# An antibody Fv against holo-[acyl-carrier-protein] synthase

The target is holo-[acyl-carrier-protein] synthase from the yeast Metschnikowia: MSMVKAIGVDMVKILRITRILQSTHRDRFLSKVLHKKELEVLARSNPERVLQFVAGSWAAKEAVFKTLDRKDQLRFQFRDWYRYNIEGKPNISRVDSFSSDQFLLSISHDGDHLITTVLRLE

The starting binder is an antibody Fv with a heavy and a light variable domain: VH: QVQLQESGAEVMKPGASVKISCKATGYKFIMYEIEWMKQRPGGGLEYIGEIEPLIGLAYYNEKFKGKATFTADTSSNTAYMQLSSLTSEDSAVYYCARDDHGLDYWGQGTTLTVSS VL: DIELTQSPATLSVTPGDSVSLSCRASQSVGSDLHWYQQKSHEPPRLLIKYASTLESGIPSRFSGSGSGTDFTLSINSVETEDFGMYFCGQDKTLPLTFGGGTKLEIK

Modelled complex:
Amino acid sequence: MSMVKAIGVDMVKILRITRILQSTHRDRFLSKVLHKKELEVLARSNPERVLQFVAGSWAAKEAVFKTLDRKDQLRFQFRDWYRYNIEGKPNISRVDSFSSDQFLLSISHDGDHLITTVLRLE
Amino acid sequence: QVQLQESGAEVMKPGASVKISCKATGYKFIMYEIEWMKQRPGGGLEYIGEIEPLIGLAYYNEKFKGKATFTADTSSNTAYMQLSSLTSEDSAVYYCARDDHGLDYWGQGTTLTVSS
Amino acid sequence: DIELTQSPATLSVTPGDSVSLSCRASQSVGSDLHWYQQKSHEPPRLLIKYASTLESGIPSRFSGSGSGTDFTLSINSVETEDFGMYFCGQDKTLPLTFGGGTKLEIK
Repeated sequence: MSMVKAIGVDMVKILRITRILQSTHRDRFLSKVLHKKELEVLARSNPERVLQFVAGSWAAKEAVFKTLDRKDQLRFQFRDWYRYNIEGKPNISRVDSFSSDQFLLSISHDGDHLITTVLRLE
Repeated sequence: QVQLQESGAEVMKPGASVKISCKATGYKFIMYEIEWMKQRPGGGLEYIGEIEPLIGLAYYNEKFKGKATFTADTSSNTAYMQLSSLTSEDSAVYYCARDDHGLDYWGQGTTLTVSS
Repeated sequence: DIELTQSPATLSVTPGDSVSLSCRASQSVGSDLHWYQQKSHEPPRLLIKYASTLESGIPSRFSGSGSGTDFTLSINSVETEDFGMYFCGQDKTLPLTFGGGTKLEIK
């Protein structure tokens, strides 16, 4: 049975992401932060959904980072991870990982902040 | 053991430029923005601006546009602020700080003295 | 720019007194207001984040309250190490802004 190895929590100010998406750095940011599967989701999204998706993905990846051991933290790259849904529930994983660990994700937001929680299971 | 280490005090002449460094240790540099502040003797804190180190995106308080320029070097985990066209009004202590839901870690401060 | 107005400018107190410092914002900052302490010749130190959350390692005699435009930092039974400057700062919007500070000094 799966056992909890770690929990990570992160909160992001949505304004930070808004500023980046409105800047000339938008495409560079997206390419460094998002996995190609997440970029496909953006291609189908309206501007408001793009903002929430990018903010959620950023915060989720910061929360994942907090669940990793020191060695894996030093090698961390945002775009190696992607979030997806299973039966309407958000999840996050690293595509090329052979690890059996699972990363469950919860996202909540109001107009100003978005919070993510990641539960790492072995 | 998060630490921000600023470069040492500087004495400069009017019209010169100076580059202040802020070296981060003990955390993943690209995960947090670096904020820059100015404080004159006996005065309050003034926000100069910030840099997002992953992509090098800077924001400048309108009062400091043209005065300050931010860069970040992710290979050395160091943020930089360059101040140009120095005047006596630039004499102050300059701080860098990490933004993690408040400015939770500050550099020790860099004293800049601009004298004729 | 959001203006933060701190009052009083100076508090002269005896160790053991309890005090309250005020910070008023020119427009709502929600809970995105933080309190900093600065002693002579030192950088500021984060005391309270998000109006009321005590930063790790800060003594429990410090507390914060408020939301929107009116915020209070309270020190229950001031100790000699508490004398210095106190600033509020907001990060709801750019540019970040700070209050002018309250000097806590020995009577």

The site is largely helical and has two kinds of chemistry. Target Ile20, Phe29, Trp58, Phe65 and Phe78 offer nonpolar surface to the heavy-chain loops CDR-H1 and CDR-H2. Nearby are charged target residues: Arg16 and Arg19 on a helix, Lys13 on a strand and Asp112 in a loop. Heavy His101 and light Tyr50 meet the strand at target Met11.

All structures and binding effects described here are computed, and none has been measured. Residues are numbered sequentially along each chain, without an antibody numbering scheme. Each trial alters the baseline, meaning the best design so far, and is compared with it.

## CDR-L3 and the charged contacts

In trial 1, light L94E, when placed in the baseline, shifts predicted binding unfavorably. Light Leu94, in CDR-L3, lies against target Arg19. Glutamate might seem a natural partner for arginine, but the variant cannot be placed on the target with confidence, so there are no new contacts to inspect. Arginine has a hydrocarbon stem as well as a charged tip, and a plausible inference is that this position benefits from nonpolar contact with it. Leu94 stays.

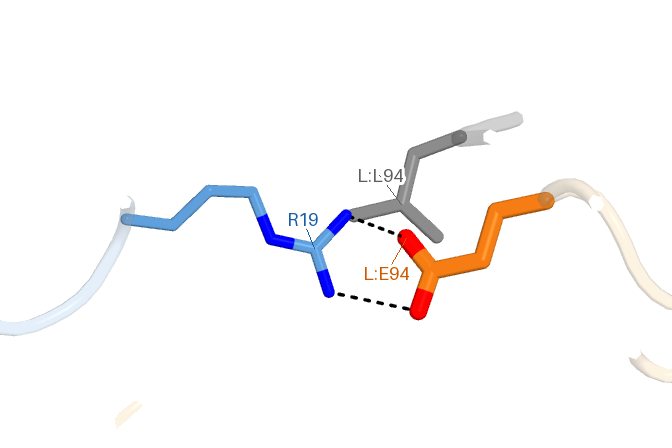
Light L94E beside target Arg19, with the old side chain in gray, the new one in orange and the target in blue. Dashes in these pictures mark polar contacts in a single prediction; the text goes by what most predictions agree on, which may be fewer bonds.

Trial 2 makes light K92R, which as a variant of the baseline is predicted to be about an equally effective binder. Light Lys92, also in CDR-L3, forms a salt bridge with target Asp112, and arginine forms the same bridge. Both side chains are long and positive, and the exposed acid appears to accept either. With nothing gained, the baseline keeps lysine.

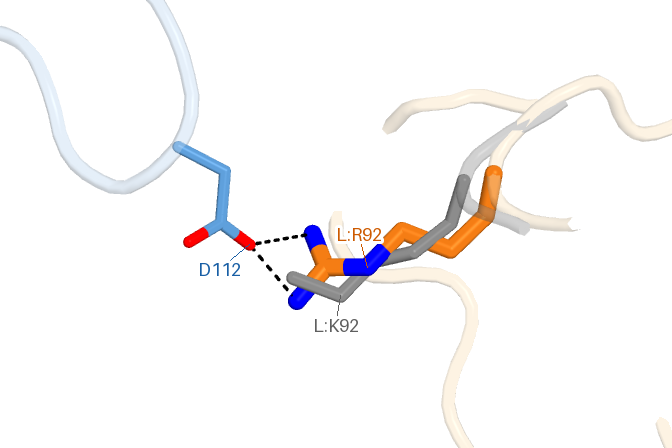
Light K92R with target Asp112.

If the binder is given heavy E50V + light D91I, as in trial 3, it is expected to bind the target worse. Heavy Glu50, in CDR-H2, forms a salt bridge with target Arg19. Light Asp91, in CDR-L3, holds target Lys13 through both a salt bridge and a backbone hydrogen bond. Valine and isoleucine cannot pair with a positive charge, and the variant has no reliable binding geometry. Losing the charge partners is a likely cause, but we cannot divide the blame between substitutions made together. Both acids stay.

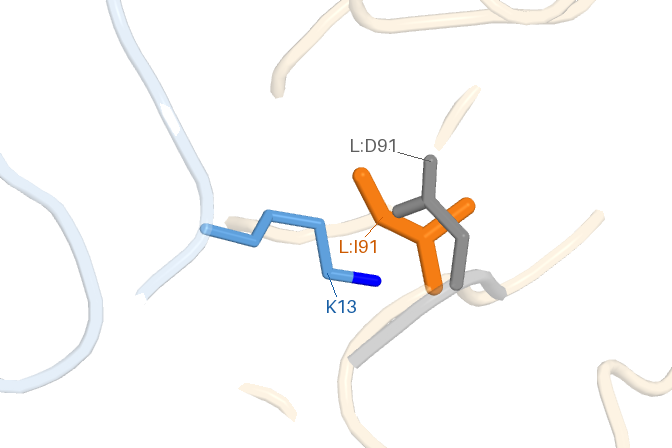
Light D91I with target Lys13.

## CDR-H1 and CDR-H2 on the helical surface

Trial 4 concerns heavy I55E, and predicted binding worsens. Heavy Ile55, in CDR-H2, nestles against target His25, Arg28 and Phe29. With glutamate there, the model settles on no convincing complex. Although Arg28 offers a positive charge, the spot probably suits a branched hydrocarbon better, since a carboxylate would have to give up water to sit against a phenyl ring. The substitution is dropped.

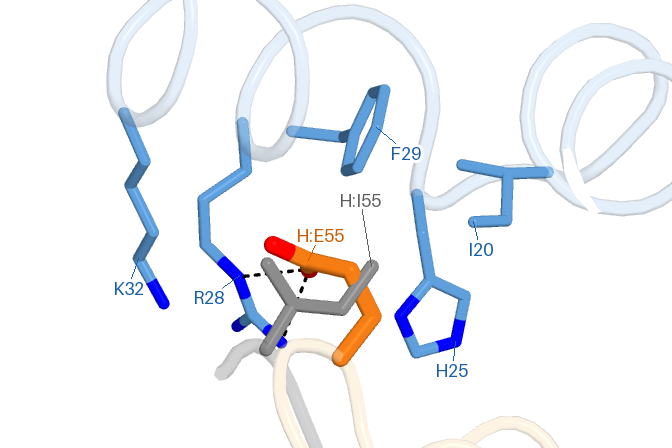
Heavy I55E among target Ile20, His25, Arg28, Phe29 and Lys32.

In trial 5, heavy M31D leaves computed binding roughly where it was. Heavy Met31, in CDR-H1, rests against target Glu62, Phe65 and Phe78. Asp31 instead makes a backbone hydrogen bond to target His25, because the binder now sits on the target differently. The similar outcome therefore does not show that aspartate fits where methionine did. An acid would be poorly matched to Glu62 and the aromatic rings, which may be why the pose changes. The baseline keeps Met31.

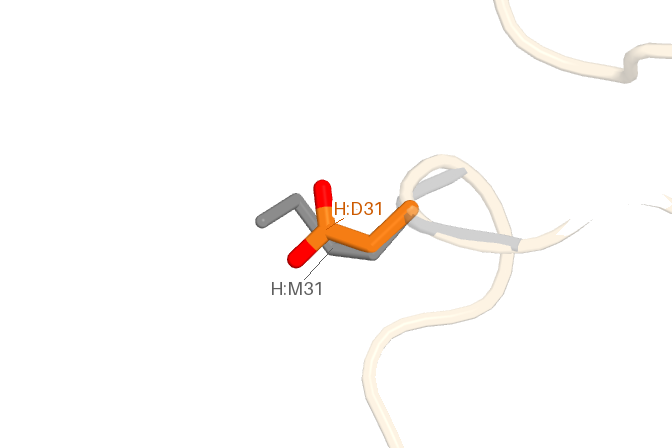
Heavy M31D, with the old binder laid onto the new pose and no target residue near enough to be drawn.

The variant in trial 6, heavy L57N, is a weaker predicted binder than the baseline. Heavy Leu57, in CDR-H2, touches target Ile20, Ser23 and His25. The asparagine variant yields no trustworthy pose, so any explanation is tentative. An amide needs hydrogen-bond partners once it is shielded from water, and it may not find them on this partly nonpolar surface. The starting design remains the baseline.

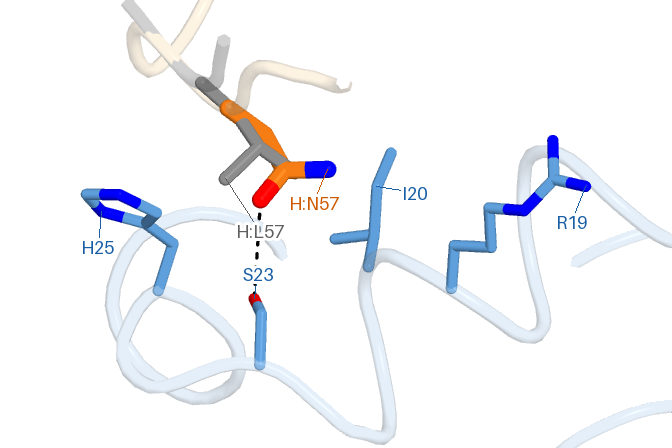
Heavy L57N near target Arg19, Ile20, Ser23 and His25.

Given heavy M31F + L57A in trial 7, the binder is expected to bind the target far better. Heavy Phe31 keeps methionine's contacts with target Glu62, Phe65 and Phe78, reaches Phe76 as well, and makes a backbone hydrogen bond to Arg16. Heavy Ala57 retains only the His25 contact of the former leucine. Elsewhere, heavy Ile30 comes against target Phe78, heavy Glu50 against Arg19 and heavy Glu52 against Ile20. Hydrogen bonds are lost from heavy Lys28 to the backbone of target Leu74, and from the heavy Leu54 backbone to target Lys32.

A phenyl ring is a good match for a cluster of phenylalanines, and a small nonpolar residue at 57 may give the loops room to settle. Neither substitution is tested alone, so the credit belongs to the pair. Both enter the baseline.

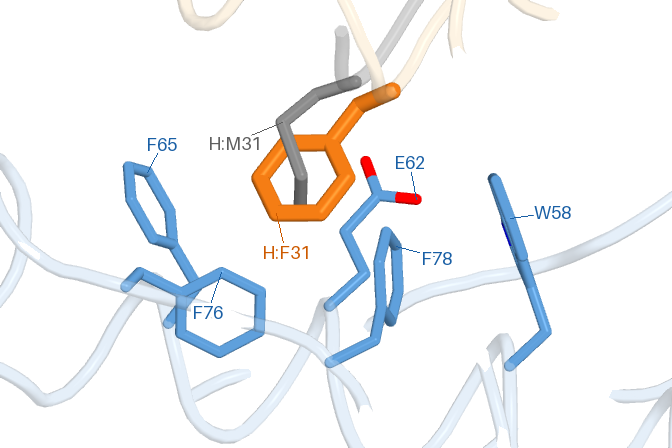
Heavy M31F with target Trp58, Glu62, Phe65, Phe76 and Phe78.

For heavy G56D, in trial 8, predicted binding improves. Heavy Gly56, in CDR-H2, only grazes target His25, and Asp56 has no persistent target contact. The backbone hydrogen bond from heavy Leu54 to target Lys32 returns, while target Arg19 loses a salt bridge with heavy Glu33 and its packing with heavy Glu50 and Tyr59. These contacts do not clearly explain the gain. Aspartate might steady the loop or be drawn toward nearby target Arg28, but both ideas are conjecture. Asp56 is carried forward.

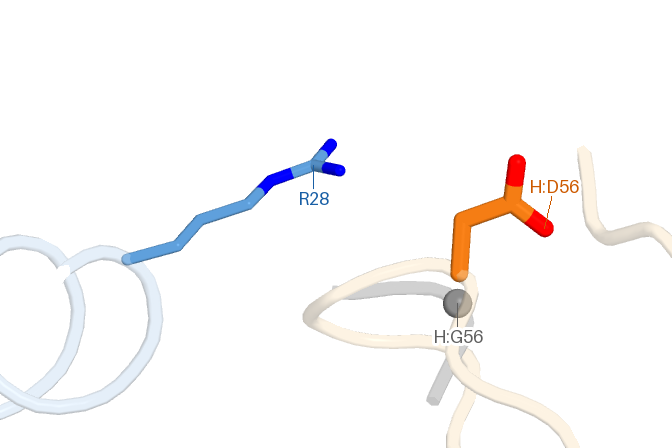
Heavy G56D near target Arg28.

## Around target Arg16, Phe65 and Trp58

In trial 9, heavy E33Q shifts predicted binding favorably. Heavy Glu33, in CDR-H1, both lies against target Arg16 and forms a salt bridge with it. Gln33 keeps the packing without the bridge, and a salt bridge between light Asp32 and target Lys13 also disappears. Contacts alone do not account for the improvement. Heavy Glu35, Glu50 and Glu52 make this part of the binder acidic, so a neutral side chain of the same shape may ease repulsion or cost less to bury. Arg16 still has a charge partner in heavy Glu52. Gln33 joins the baseline.

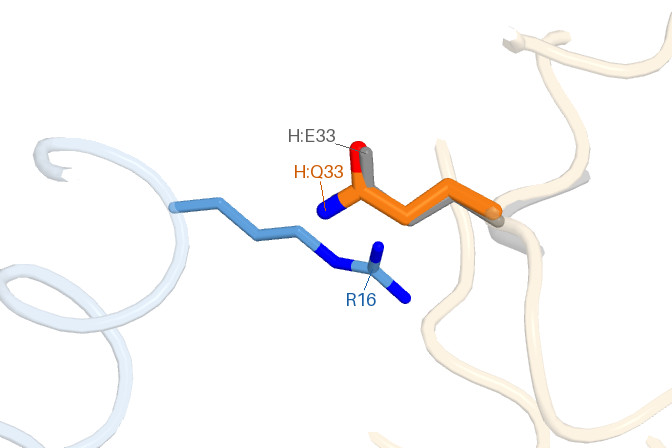
Heavy E33Q against target Arg16.

Trial 10 gives heavy K28A, a variant computed to bind about as well as the baseline. Heavy Lys28, in CDR-H1, touches target Phe65, and alanine does too. The lysine's hydrogen bond to target Leu74 is already absent from this baseline, which suggests that its long chain and charge add little. The substitution is not adopted.

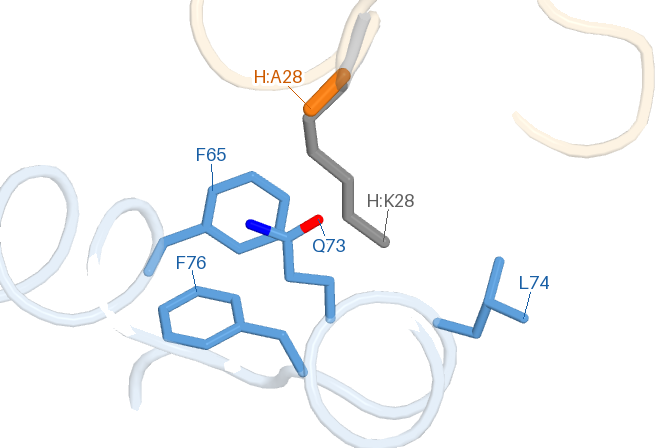
Heavy K28A near target Phe65, Gln73, Leu74 and Phe76.

With heavy L54I, in trial 11, the binder is expected to bind much as before. Heavy Leu54, in CDR-H2, sits among target Phe29, Lys32, Trp58 and Phe78, with its backbone hydrogen-bonded to Lys32. Isoleucine preserves all of this. The pocket seems to tolerate different branching when size and nonpolar character are the same. Leucine stays.

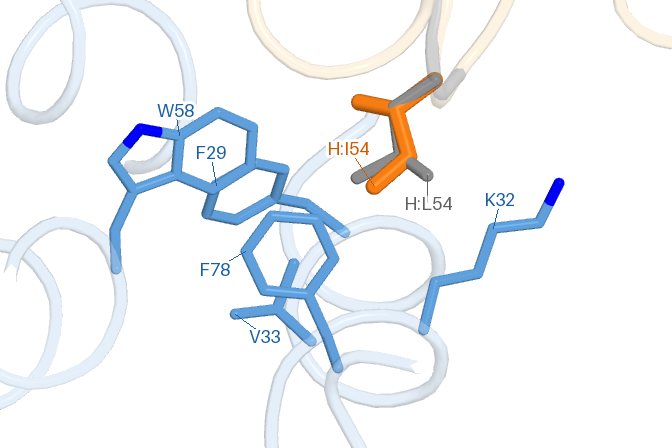
Heavy L54I among target Phe29, Lys32, Val33, Trp58 and Phe78.

Trial 12 examines heavy L54W, and predicted binding worsens sharply. Tryptophan touches the same target residues as leucine and adds Val33, but the backbone hydrogen bond to Lys32 is gone. Heavy Tyr32 also loses its hydrogen bond to target Glu62, and heavy Ile55 leaves target Arg28, although heavy Glu52 gains packing on Arg16. The indole is probably too bulky for the pocket and displaces its neighbors. The baseline keeps Leu54.

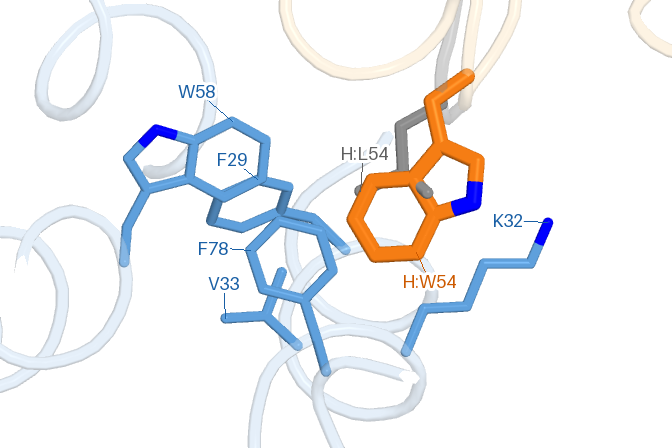
Heavy L54W among target Phe29, Lys32, Val33, Trp58 and Phe78.

In trial 13, heavy Q33W shifts computed binding unfavorably, and by a large margin. Like glutamine, heavy Trp33 lies against target Arg16, and it also reaches Trp58. Arg16 changes partners, gaining salt bridges with heavy Glu35 and Glu50 and packing with heavy Asp99, while losing its bridge with heavy Glu52 and its hydrogen bond with the heavy Phe31 backbone. Heavy Leu54 also parts from target Phe29. The large ring appears to force a poorer arrangement around Arg16, one that the new salt bridges do not make up for. Gln33 stays.

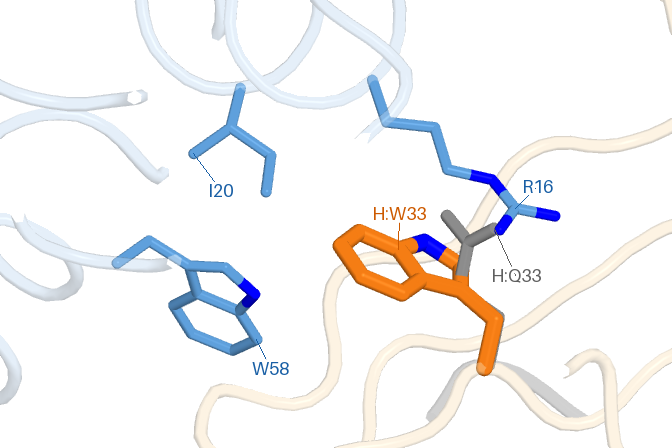
Heavy Q33W with target Arg16, Ile20 and Trp58.

## The edge at target Arg19

Light L94I, in trial 14, is predicted to be about as effective a binder as the baseline. Isoleucine rests on target Arg19 as leucine does, and heavy Glu50 regains a salt bridge with that arginine, to no evident benefit. Taken with the glutamate variant, this suggests that nonpolar character matters more at light 94 than exact shape. Leucine is retained.

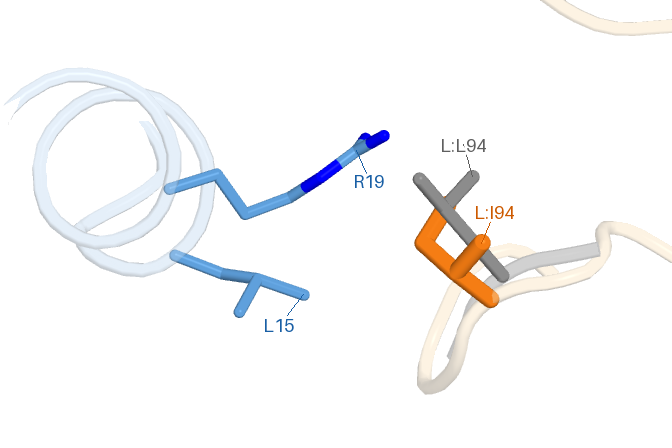
Light L94I beside target Leu15 and Arg19.

## What the target asks of a binder

The best design carries heavy M31F + E33Q + G56D + L57A and an unchanged light chain. It has a confidently modelled interface and is predicted to bind far better than the start.

Its sequence is: VH: QVQLQESGAEVMKPGASVKISCKATGYKFIFYQIEWMKQRPGGGLEYIGEIEPLIDAAYYNEKFKGKATFTADTSSNTAYMQLSSLTSEDSAVYYCARDDHGLDYWGQGTTLTVSS VL: DIELTQSPATLSVTPGDSVSLSCRASQSVGSDLHWYQQKSHEPPRLLIKYASTLESGIPSRFSGSGSGTDFTLSINSVETEDFGMYFCGQDKTLPLTFGGGTKLEIK

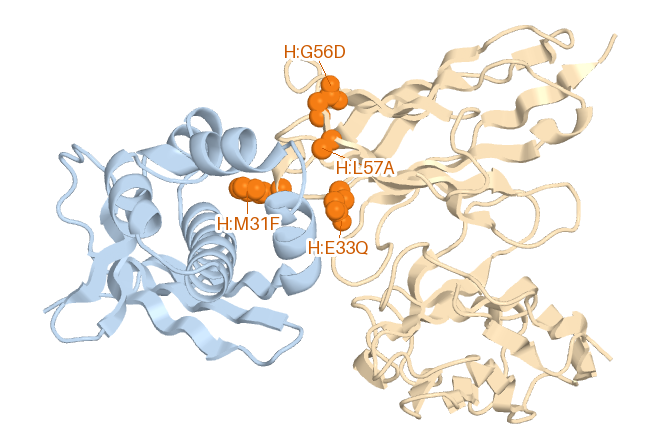
The whole final complex, with the target in pale blue, the binder in pale orange and the side chains that differ from the start as orange spheres.

The predictions favor a nonpolar core built from the heavy-chain loops. Phenylalanine at heavy 31 faces target Phe65, Phe76 and Phe78, and is favored together with alanine at heavy 57. Heavy 54 suits leucine or isoleucine in the pocket by target Phe29 and Trp58, with Ile55 beside it. Neutral glutamine is preferred at heavy 33, against target Arg16, and aspartate at heavy 56 helps without a steady contact. Heavy 28 tolerates alanine.

On the light chain, the predictions support lysine or arginine at 92 for target Asp112, and leucine or isoleucine at 94 for target Arg19. Light Asp91, which pairs with target Lys13, and heavy Glu50 are best kept, though they are only tested together. Heavy His101 and light Tyr50 cover target Met11 but are never varied.

The predictions argue against tryptophan at heavy 33 or 54, asparagine at heavy 57, and glutamate at heavy 55 or light 94. On this target, neither an acid placed next to an arginine nor a larger side chain that reaches more surface is enough to improve predicted binding.